Engineer: The target is a DUF5615 domain-containing protein: MRFLIDAQLPPALARLLEAHGHIAEHVADIGLRHAEDSPIWAYAIAHQAIIVTKDEDFPQRLRQAKSGPIMIWLRIGNTSRRALLQWFEPLLPQIEILIDQGDRLIEIR

The starting binder is a nanobody, numbered sequentially along its chain: QGQLVESGGGLVQPGGSLRLSCADAGDDFDDNVLAWYRQAPGKERELVARIGITGSTAYADFVKGRFTISRDNAKSTLYLQMNSLKPEDTAMYYCARSDILDSSGWYWGQGTRVTVSA

Computed backbone of the complex, before any changes:
Amino acid sequence: MRFLIDAQLPPALARLLEAHGHIAEHVADIGLRHAEDSPIWAYAIAHQAIIVTKDEDFPQRLRQAKSGPIMIWLRIGNTSRRALLQWFEPLLPQIEILIDQGDRLIEIR
Amino acid sequence: QGQLVESGGGLVQPGGSLRLSCADAGDDFDDNVLAWYRQAPGKERELVARIGITGSTAYADFVKGRFTISRDNAKSTLYLQMNSLKPEDTAMYYCARSDILDSSGWYWGQGTRVTVSA
């Protein structure tokens, strides 16, 4: 799968996904670190990338749109980089199953 | 920035078992995704098994339940238990790590040779 990690999440999350055999980019990797939501959304559509985000702006846009990228909404509070990665890694197999089943918004609390 | 040192390879008969070990002298073993790769003569390196920072595992299809990857973070050591070995498992086996905090790509050991007699 291909992932695009939003600016509020650490680049290490993209590296974790790469280590597990996925294609993954952080918005900083592609020069969109300071970009507004629309260029990031357009990039995800063009590259068939799954958006990974912490805030509600992309999920709200998806609810209003007829179509859009698949996204993973991480509803975790403020954590260390290490704690985030340890929390996220075990969820990957189930996230993949939900995407394969056709879920377009995966909300993880 | 540790050094990866593989051991436990050797010559075995078909159906035999080997346990490969990989010692990592670095301080950050717990933060690495770890893997075993193999390379047979004239072929490209291929993934055998991968184990994540929380212990999640993935195996190549050719493993078919014969191998088990594990890690012991207290000893900074990665293992591969290889059972029901076949001649096609003959290869150089490499320990690898990916430091998800520090860089892209994989760091490799020098390998340990596994030979399964025909």
């Amino acid at each position: 799968m291909r992932f695009l990690i939003d600016a509020q999440l650490p680049p290490a999350l993209a590296r974790l996904l790469e280590a597990h055999g996925h294609i993954a980019e952080h918005v900083a990797d592609i020069g969109l670190r300071h970009a507004e939501d629309s260029p990031i959304w357009a990039y995800a559509i063009a590259h068939q990338a799954i958006i990974v985000t912490k805030d509600e702006d992309f999920p709200q846009r998806l609810r209003q749109a007829k179509s859009g990228p698949i996204m993973i909404w991480l509803r975790i509070g403020n954590t260390s980089r290490r704690a985030l990665l340890q929390w996220f890694e075990p969820l990957l197999p189930q996230i993949e199953i939900l995407i394969d089943q056709g879920d377009r918004l995966i909300e993880i609390r | 920035q540790g050094q990866l040192v593989e051991s436990g390879g050797g010559l075995v008969q078909p159906g035999g078992s080997l346990r490969l070990s990989c010692a990592d002298a670095g301080d950050d073993f717990d933060d690495n995704v770890l893997a075993w790769y193999r390379q047979a003569p004239g072929k490209e390196r291929e993934l055998v098994a991968r184990i994540g920072i929380t212990g999640s595992t993935a195996y190549a299809d050719f493993v078919k339940g014969r191998f088990t990857i594990s890690r012991d973070n207290a000893k900074s050591t990665l293992y591969l238990q290889m059972n029901s070995l076949k001649p096609e498992d003959t290869a150089m086996y490499y320990c690898a790590r990916s430091d998800i905090l520090d860089s892209s790509g994989w760091y490799w050991g020098q390998g340990t040779r596994v030979t399964v007699s025909a």

All structures and binding changes here are computed predictions, not observations.

The first candidate is Ile53Lys, in CDR2. The binder's Ile53 rests against target Leu85, Gln86 and Glu89, with a backbone hydrogen bond to Glu89. Does the change enhance binding?

Analyst: No, it is predicted to reduce binding sharply, and no reliable pose emerges. Lysine probably brings a charge where the target's Leu85 favors a nonpolar neighbor. The starting design remains our reference, the best so far.

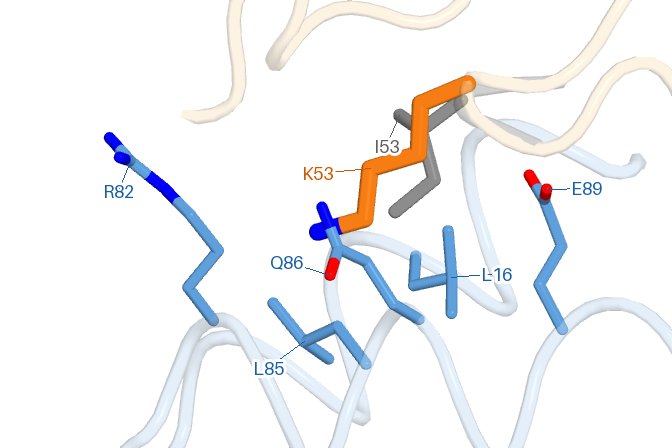
Ile53Lys is overlaid on the earlier pose near target Leu85, Gln86 and Glu89, with the old side chain gray, the new one orange and target residues blue. Only one of the repeated predictions is pictured each time, with dashes for its possible hydrogen bonds; a bond that most other predictions lack is treated as absent in the text.

Engineer: Ser56, also in CDR2, only grazes target His20 and Glu89. Would Ser56Thr be a gain or a loss?

Analyst: A predicted gain, and this becomes the reference. Threonine settles against target Glu89 and Pro93, so its extra methyl group plausibly fills space that serine leaves open.

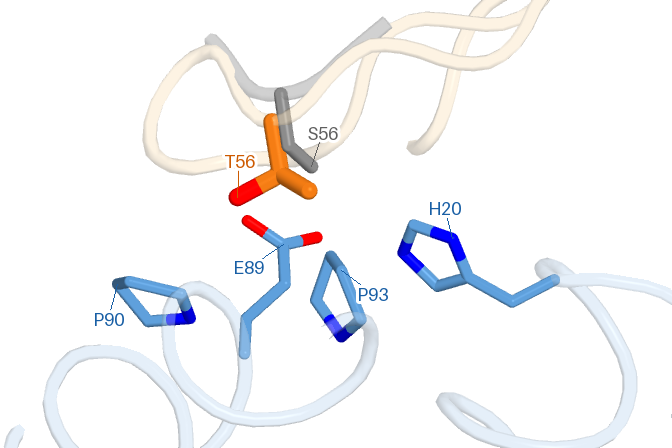
Ser56Thr is shown with target His20, Glu89, Pro90 and Pro93.

Engineer: Asp31 in CDR1 forms a salt bridge with target Arg82, while the binder's Ile53 meets target Leu85 and Glu89. Is Asp31Trp/Ile53Asn likely to harm binding?

Analyst: Yes, it is predicted to be very harmful, leaving no trustworthy pose. Another polar replacement for Ile53 may be responsible, but its effect cannot be separated from that of the bulky tryptophan.

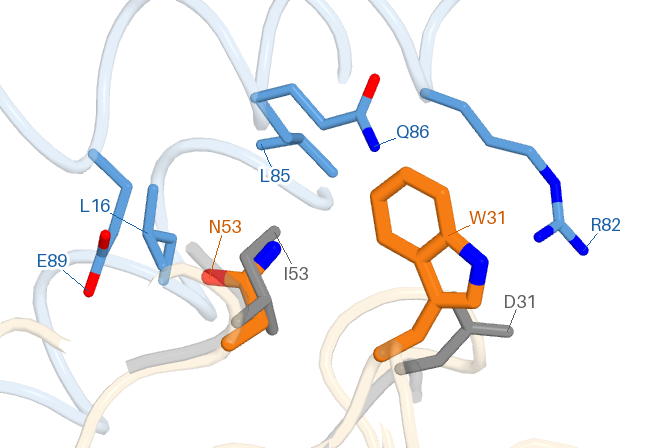
Asp31Trp/Ile53Asn is shown with target Arg82, Leu85, Gln86 and Glu89.

Engineer: In CDR2, Gly52 brushes target His20 and Glu89. Its neighbor Thr54 lies against target Gln86, Glu89 and Pro90, with backbone and side-chain hydrogen bonds to Glu89. Does Gly52Tyr/Thr54Arg enhance binding?

Analyst: No, computed binding falls steeply, and the binder's placement becomes uncertain. Two small residues become large ones, and either could crowd this loop away from the target.

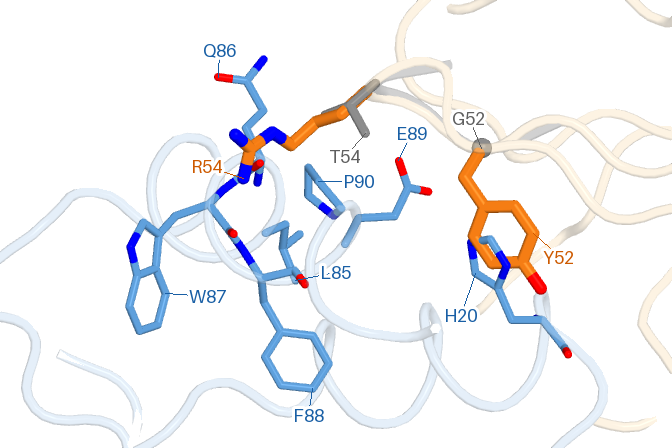
Gly52Tyr/Thr54Arg is overlaid on the earlier pose near target His20, Gln86, Glu89 and Pro90.

Engineer: Ile100 in CDR3 sits against target Arg15, Leu16 and Leu85. Would Ile100Val be a gain or a loss?

Analyst: A gain in the prediction, so valine joins the reference. It touches the same residues, while binder Ile53 picks up contact with target Gln86 and binder Leu101 gains a backbone hydrogen bond to target Arg81. The shorter side chain may let the loops seat more comfortably.

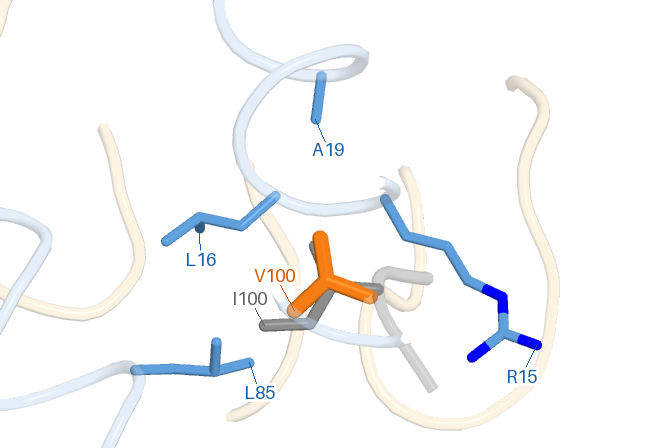
Ile100Val is shown with target Arg15, Leu16, Ala19 and Leu85.

Engineer: The binder's Ile53 contacts target Leu85, Gln86 and Glu89, whereas Ser104 in CDR3 has no lasting contact. Is Ile53Lys/Ser104Gln likely to be harmful?

Analyst: Yes, severe harm is expected, with no dependable pose. Ile53Lys does similar damage alone, so it probably suffices here, and we learn little about Ser104Gln.

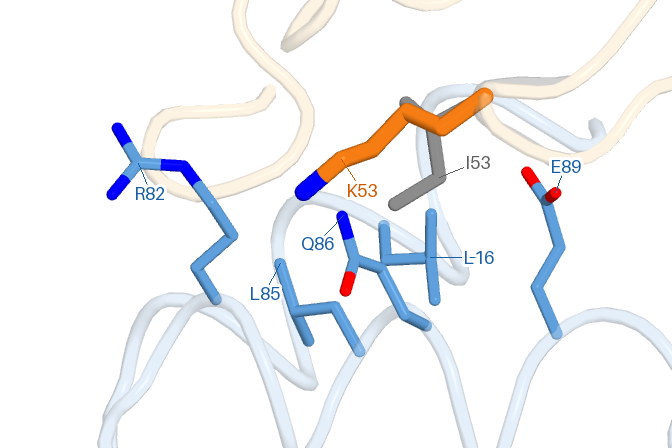
Ile53Lys is overlaid on the earlier pose beside target Leu85, Gln86 and Glu89.

Engineer: Asp31Glu lengthens the binder side chain that pairs with target Arg82. Does it enhance binding?

Analyst: No, it reduces predicted binding. Glutamate keeps the salt bridge, and binder Asp30 gains one to the same arginine, so the contacts do not explain the decline.

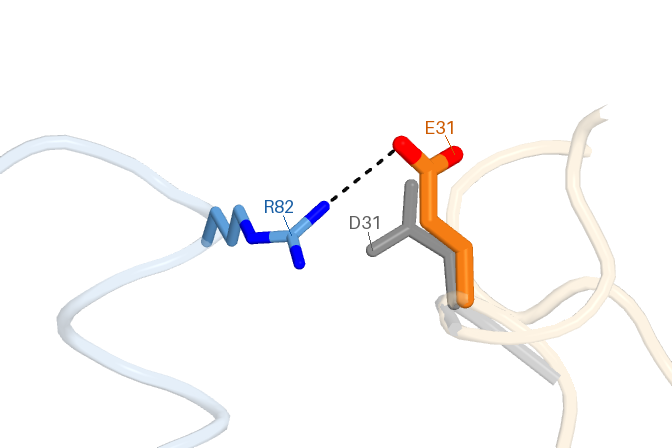
Asp31Glu is shown with target Arg82.

Engineer: Asp102 in CDR3 scarcely reaches target Arg15. Would Asp102Gly be a gain or a loss?

Analyst: Neither one: modelled binding is about the same, and the reference keeps aspartate. Glycine has equally marginal contact with that arginine, suggesting the side chain contributes little here.

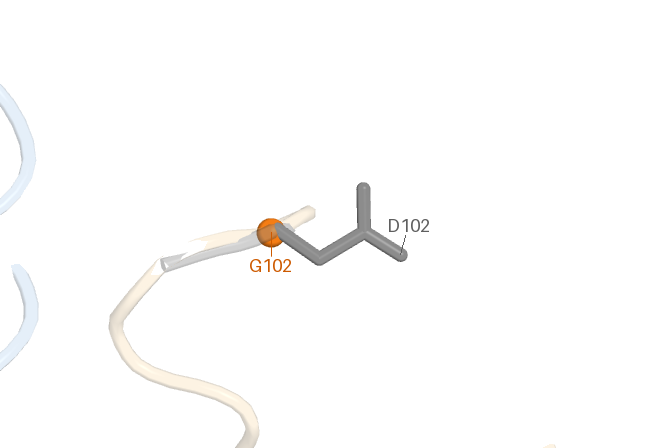
Asp102Gly is shown with no target residue near enough to draw.

Engineer: The binder's Thr54 fits against target Gln86 and Pro90 and hydrogen-bonds to Glu89. Is Thr54Tyr likely to be harmful?

Analyst: Yes, the predicted harm is large, and no convincing pose remains. Tyrosine also carries a hydroxyl, but at the far end of a ring, so it probably can neither fit threonine's space nor reproduce its hydrogen bonding.

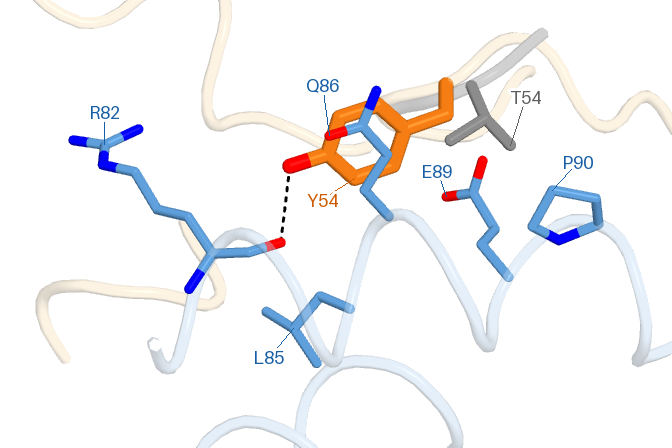
Thr54Tyr is shown with target Gln86, Glu89 and Pro90.

Engineer: Arg50 in CDR2 leans on target His20 and hydrogen-bonds to its backbone. Does Arg50Val enhance binding?

Analyst: No, binding is predicted to weaken. Valine only skims target Ala19 and His20, apparently lacking the reach as well as the hydrogen-bond donor. Other contacts shift too: binder Thr56 and Leu101 gain target His20 and Leu85, respectively, while binder Ile53 loses its packing against target Glu89 and binder Val100 loses target Leu85.

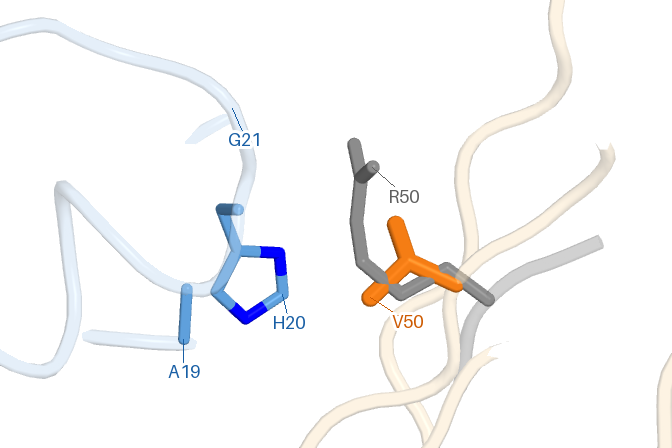
Arg50Val is shown with target Ala19, His20 and Gly21.

Engineer: Binder Asp31 has its salt bridge to target Arg82, and Ser103 in CDR3 just brushes target Arg15. Would Asp31Asn/Ser103Pro be a gain or a loss?

Analyst: A predicted loss. Asparagine hydrogen-bonds to target Arg82 and proline rests on target Arg15, but binder Val100 loses that Arg15 contact, and binder Ile53 stops packing against target Gln86 and Glu89. Giving up the salt bridge without new packing there could be costly, as could stiffening CDR3 with proline.

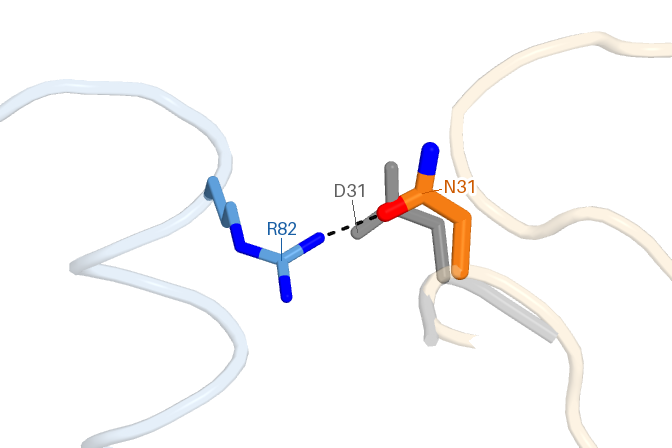
Asp31Asn is shown with target Arg82.

Engineer: Leu101 in CDR3 lies along target Arg81 and Arg82, with a backbone hydrogen bond to Arg81. Is Leu101Gln likely to be harmful?

Analyst: Yes, the prediction is for weaker binding. Glutamine touches and hydrogen-bonds to target Arg81, but the backbone bond and the Arg82 contact disappear. Arginine has a nonpolar stem below its charged tip, and leucine may cover those stems better.

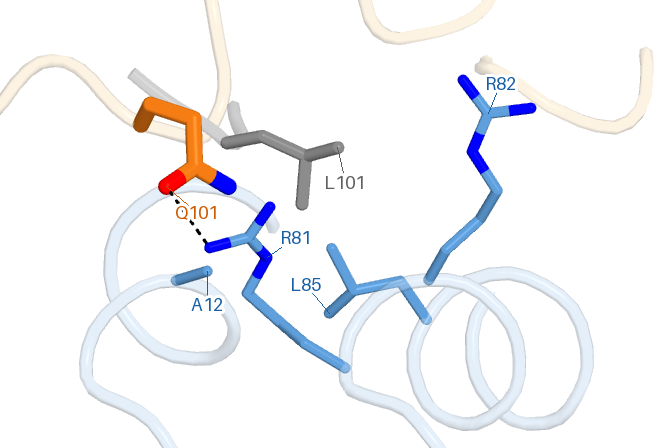
Leu101Gln is shown with target Ala12, Arg81, Arg82 and Leu85.

Engineer: Asp31Phe replaces the binder's salt-bridge partner for target Arg82 with an aromatic ring. Does it enhance binding?

Analyst: Yes, it enhances predicted binding and becomes the reference. Phenylalanine spreads across target Arg82, Leu85 and Gln86, although binder Val100 loses touch with Leu85. Broad packing on this helix seems worth more than the charge pair it replaces.

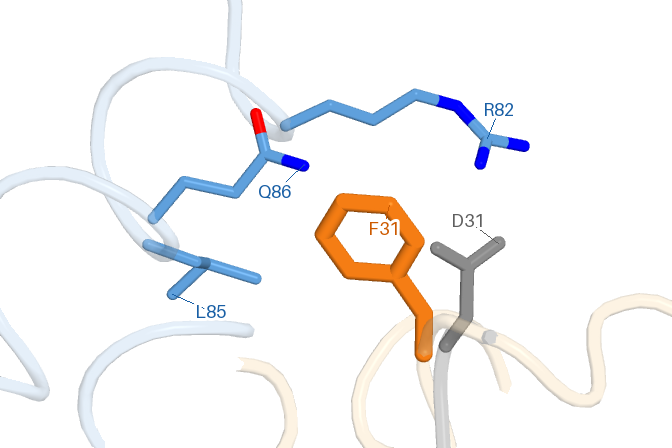
Asp31Phe is shown with target Arg82, Leu85 and Gln86.

Engineer: Asp28 in CDR1 now forms a salt bridge with target Arg82, and binder Leu101 still contacts target Arg81 and Arg82. Would Asp28Gln/Leu101Tyr be a gain or a loss?

Analyst: A large computed loss. Glutamine makes no stable contact, tyrosine lies against target Ala12, Arg81 and Leu85, and binder Phe31 loses its contact with Leu85. The missing salt bridge, competition between the rings, or both could be responsible.

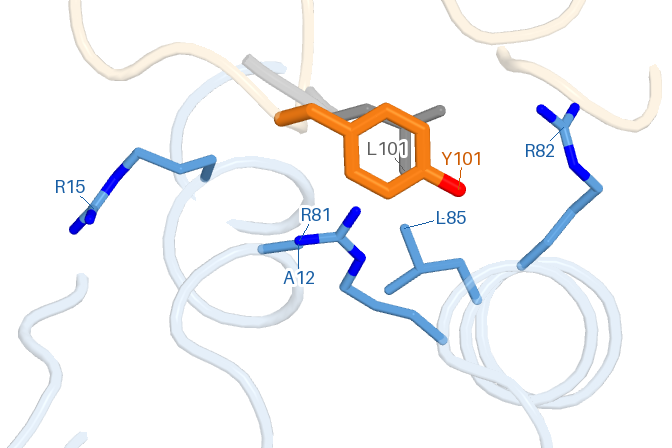
Leu101Tyr is shown with target Ala12, Arg81, Arg82 and Leu85.

Engineer: Binder Phe31 covers target Arg82, Leu85 and Gln86. Is Phe31Gln likely to be harmful?

Analyst: Yes, it is expected to weaken binding. Glutamine offers only a hydrogen bond to target Arg82, whose salt bridge moves from binder Asp28 to Asp30. Binder Val100 regains target Leu85, while binder Ile53 stops packing against target Glu89. Losing the ring's broad contact is the likeliest cost.

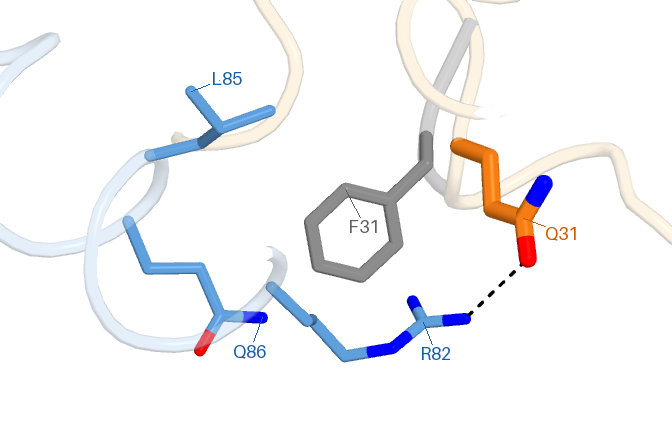
Phe31Gln is shown with target Arg82, Leu85 and Gln86.

Engineer: Phe31Lys exchanges that same ring, on target Arg82, Leu85 and Gln86, for a long, positively charged side chain. Does it enhance binding?

Analyst: No, predicted binding drops greatly, and no pose is well supported. Lysine probably both sacrifices the aromatic packing and repels the target's Arg82. Phenylalanine stays.

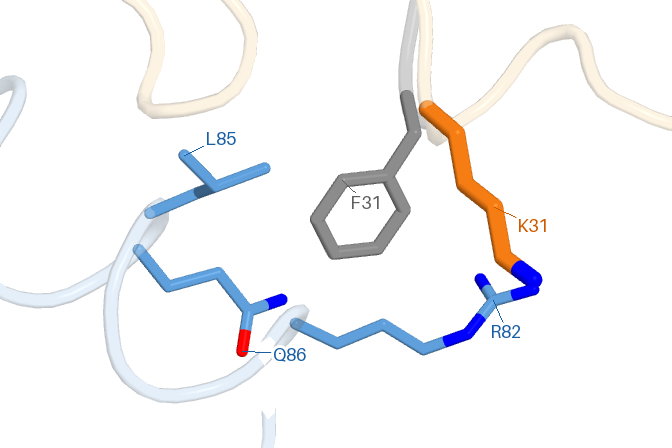
Phe31Lys is overlaid on the earlier pose near target Arg82, Leu85 and Gln86.

Engineer: Binder Gly52 makes only glancing contact with target His20 and Glu89. Would Gly52Gln be a gain or a loss?

Analyst: A heavy predicted loss, without a reliable pose. There may be no room for a side chain, or the loop may need glycine's backbone flexibility. Either would also fit the Gly52Tyr/Thr54Arg result.

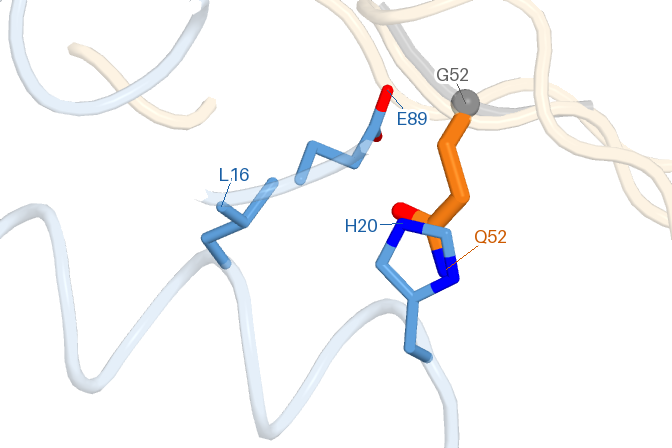
Gly52Gln is overlaid on the earlier pose near target Leu16, His20 and Glu89.

Engineer: Binder Thr56 rests on target Glu89 and Pro93, while Ser98 in CDR3 hardly reaches target Ala19. Is Thr56Val/Ser98Tyr likely to be harmful?

Analyst: No, it is predicted to be beneficial, and both changes enter the reference. Valine keeps only the Glu89 contact, while tyrosine extends over target Arg15, Glu18 and Ala19 and hydrogen-bonds to Glu18. That added surface could explain the gain, but neither change appears alone, so the credit belongs to the pair.

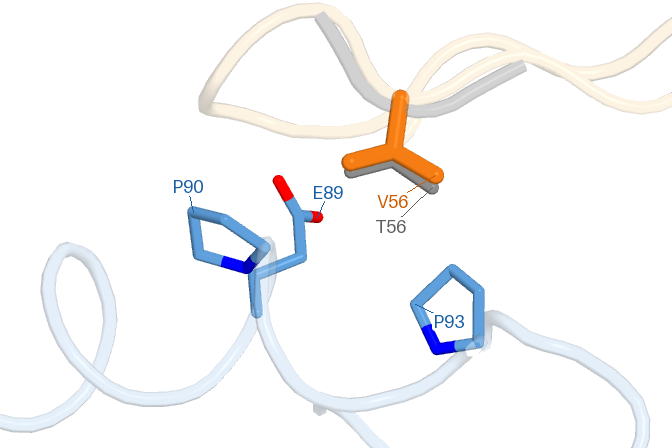
Thr56Val is shown with target Glu89, Pro90 and Pro93.

Engineer: Trp106 in CDR3 lies against target Ala19. Does Trp106Asp enhance binding?

Analyst: No, it reduces modelled binding. Aspartate forms a salt bridge with target Arg15, and binder Asp99 adds a backbone hydrogen bond to it. Binder Val100 trades that arginine for target Ala12 and Leu85. These additions apparently cannot make up for removing the large ring from the target's Ala19.

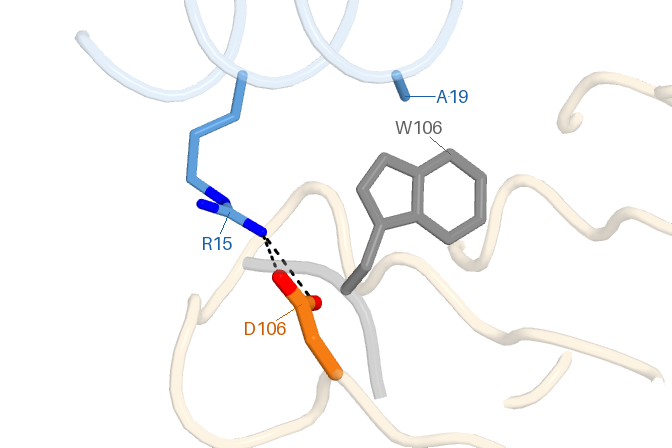
Trp106Asp is shown with target Arg15 and Ala19.

Engineer: Which design comes out best overall?

Analyst: The one carrying Asp31Phe/Ser56Val/Ser98Tyr/Ile100Val. It is predicted to bind far better than the start, and its interface is modelled with confidence. Its sequence is: QGQLVESGGGLVQPGGSLRLSCADAGDDFDFNVLAWYRQAPGKERELVARIGITGVTAYADFVKGRFTISRDNAKSTLYLQMNSLKPEDTAMYYCARYDVLDSSGWYWGQGTRVTVSA

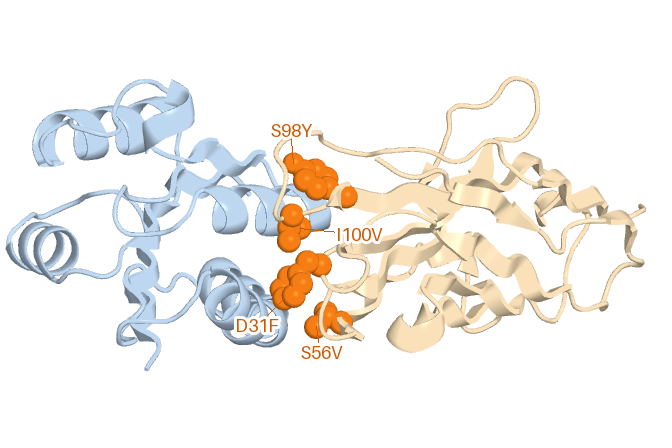
The whole final complex is shown with the target pale blue, the binder pale orange and the side chains that differ from the start as orange spheres.

Engineer: What does this target want from a binder?

Analyst: The predictions favor close packing on two helical stretches, supported by well-placed polar bonds. Along target Arg81 to Pro90, they favor phenylalanine at binder position 31, nonpolar Ile53 and Leu101, and a small branched residue at 56. Binder Thr54 supplies hydrogen bonds to target Glu89, and binder Asp28 pairs with target Arg82, though that bridge's separate value is unknown.

Along target Arg15 to His20, they favor the binder's compact Val100, aromatic Trp106 and long, hydrogen-bonding Arg50, as well as Tyr98 when it accompanies Val56.

They disfavor lysine at binder positions 31 and 53, larger residues in place of Gly52 or Thr54, and shortening Arg50 to valine. They also disfavor trading the packing of Phe31, Leu101 or Trp106 for a polar contact: even where a new hydrogen bond or salt bridge forms, predicted binding falls.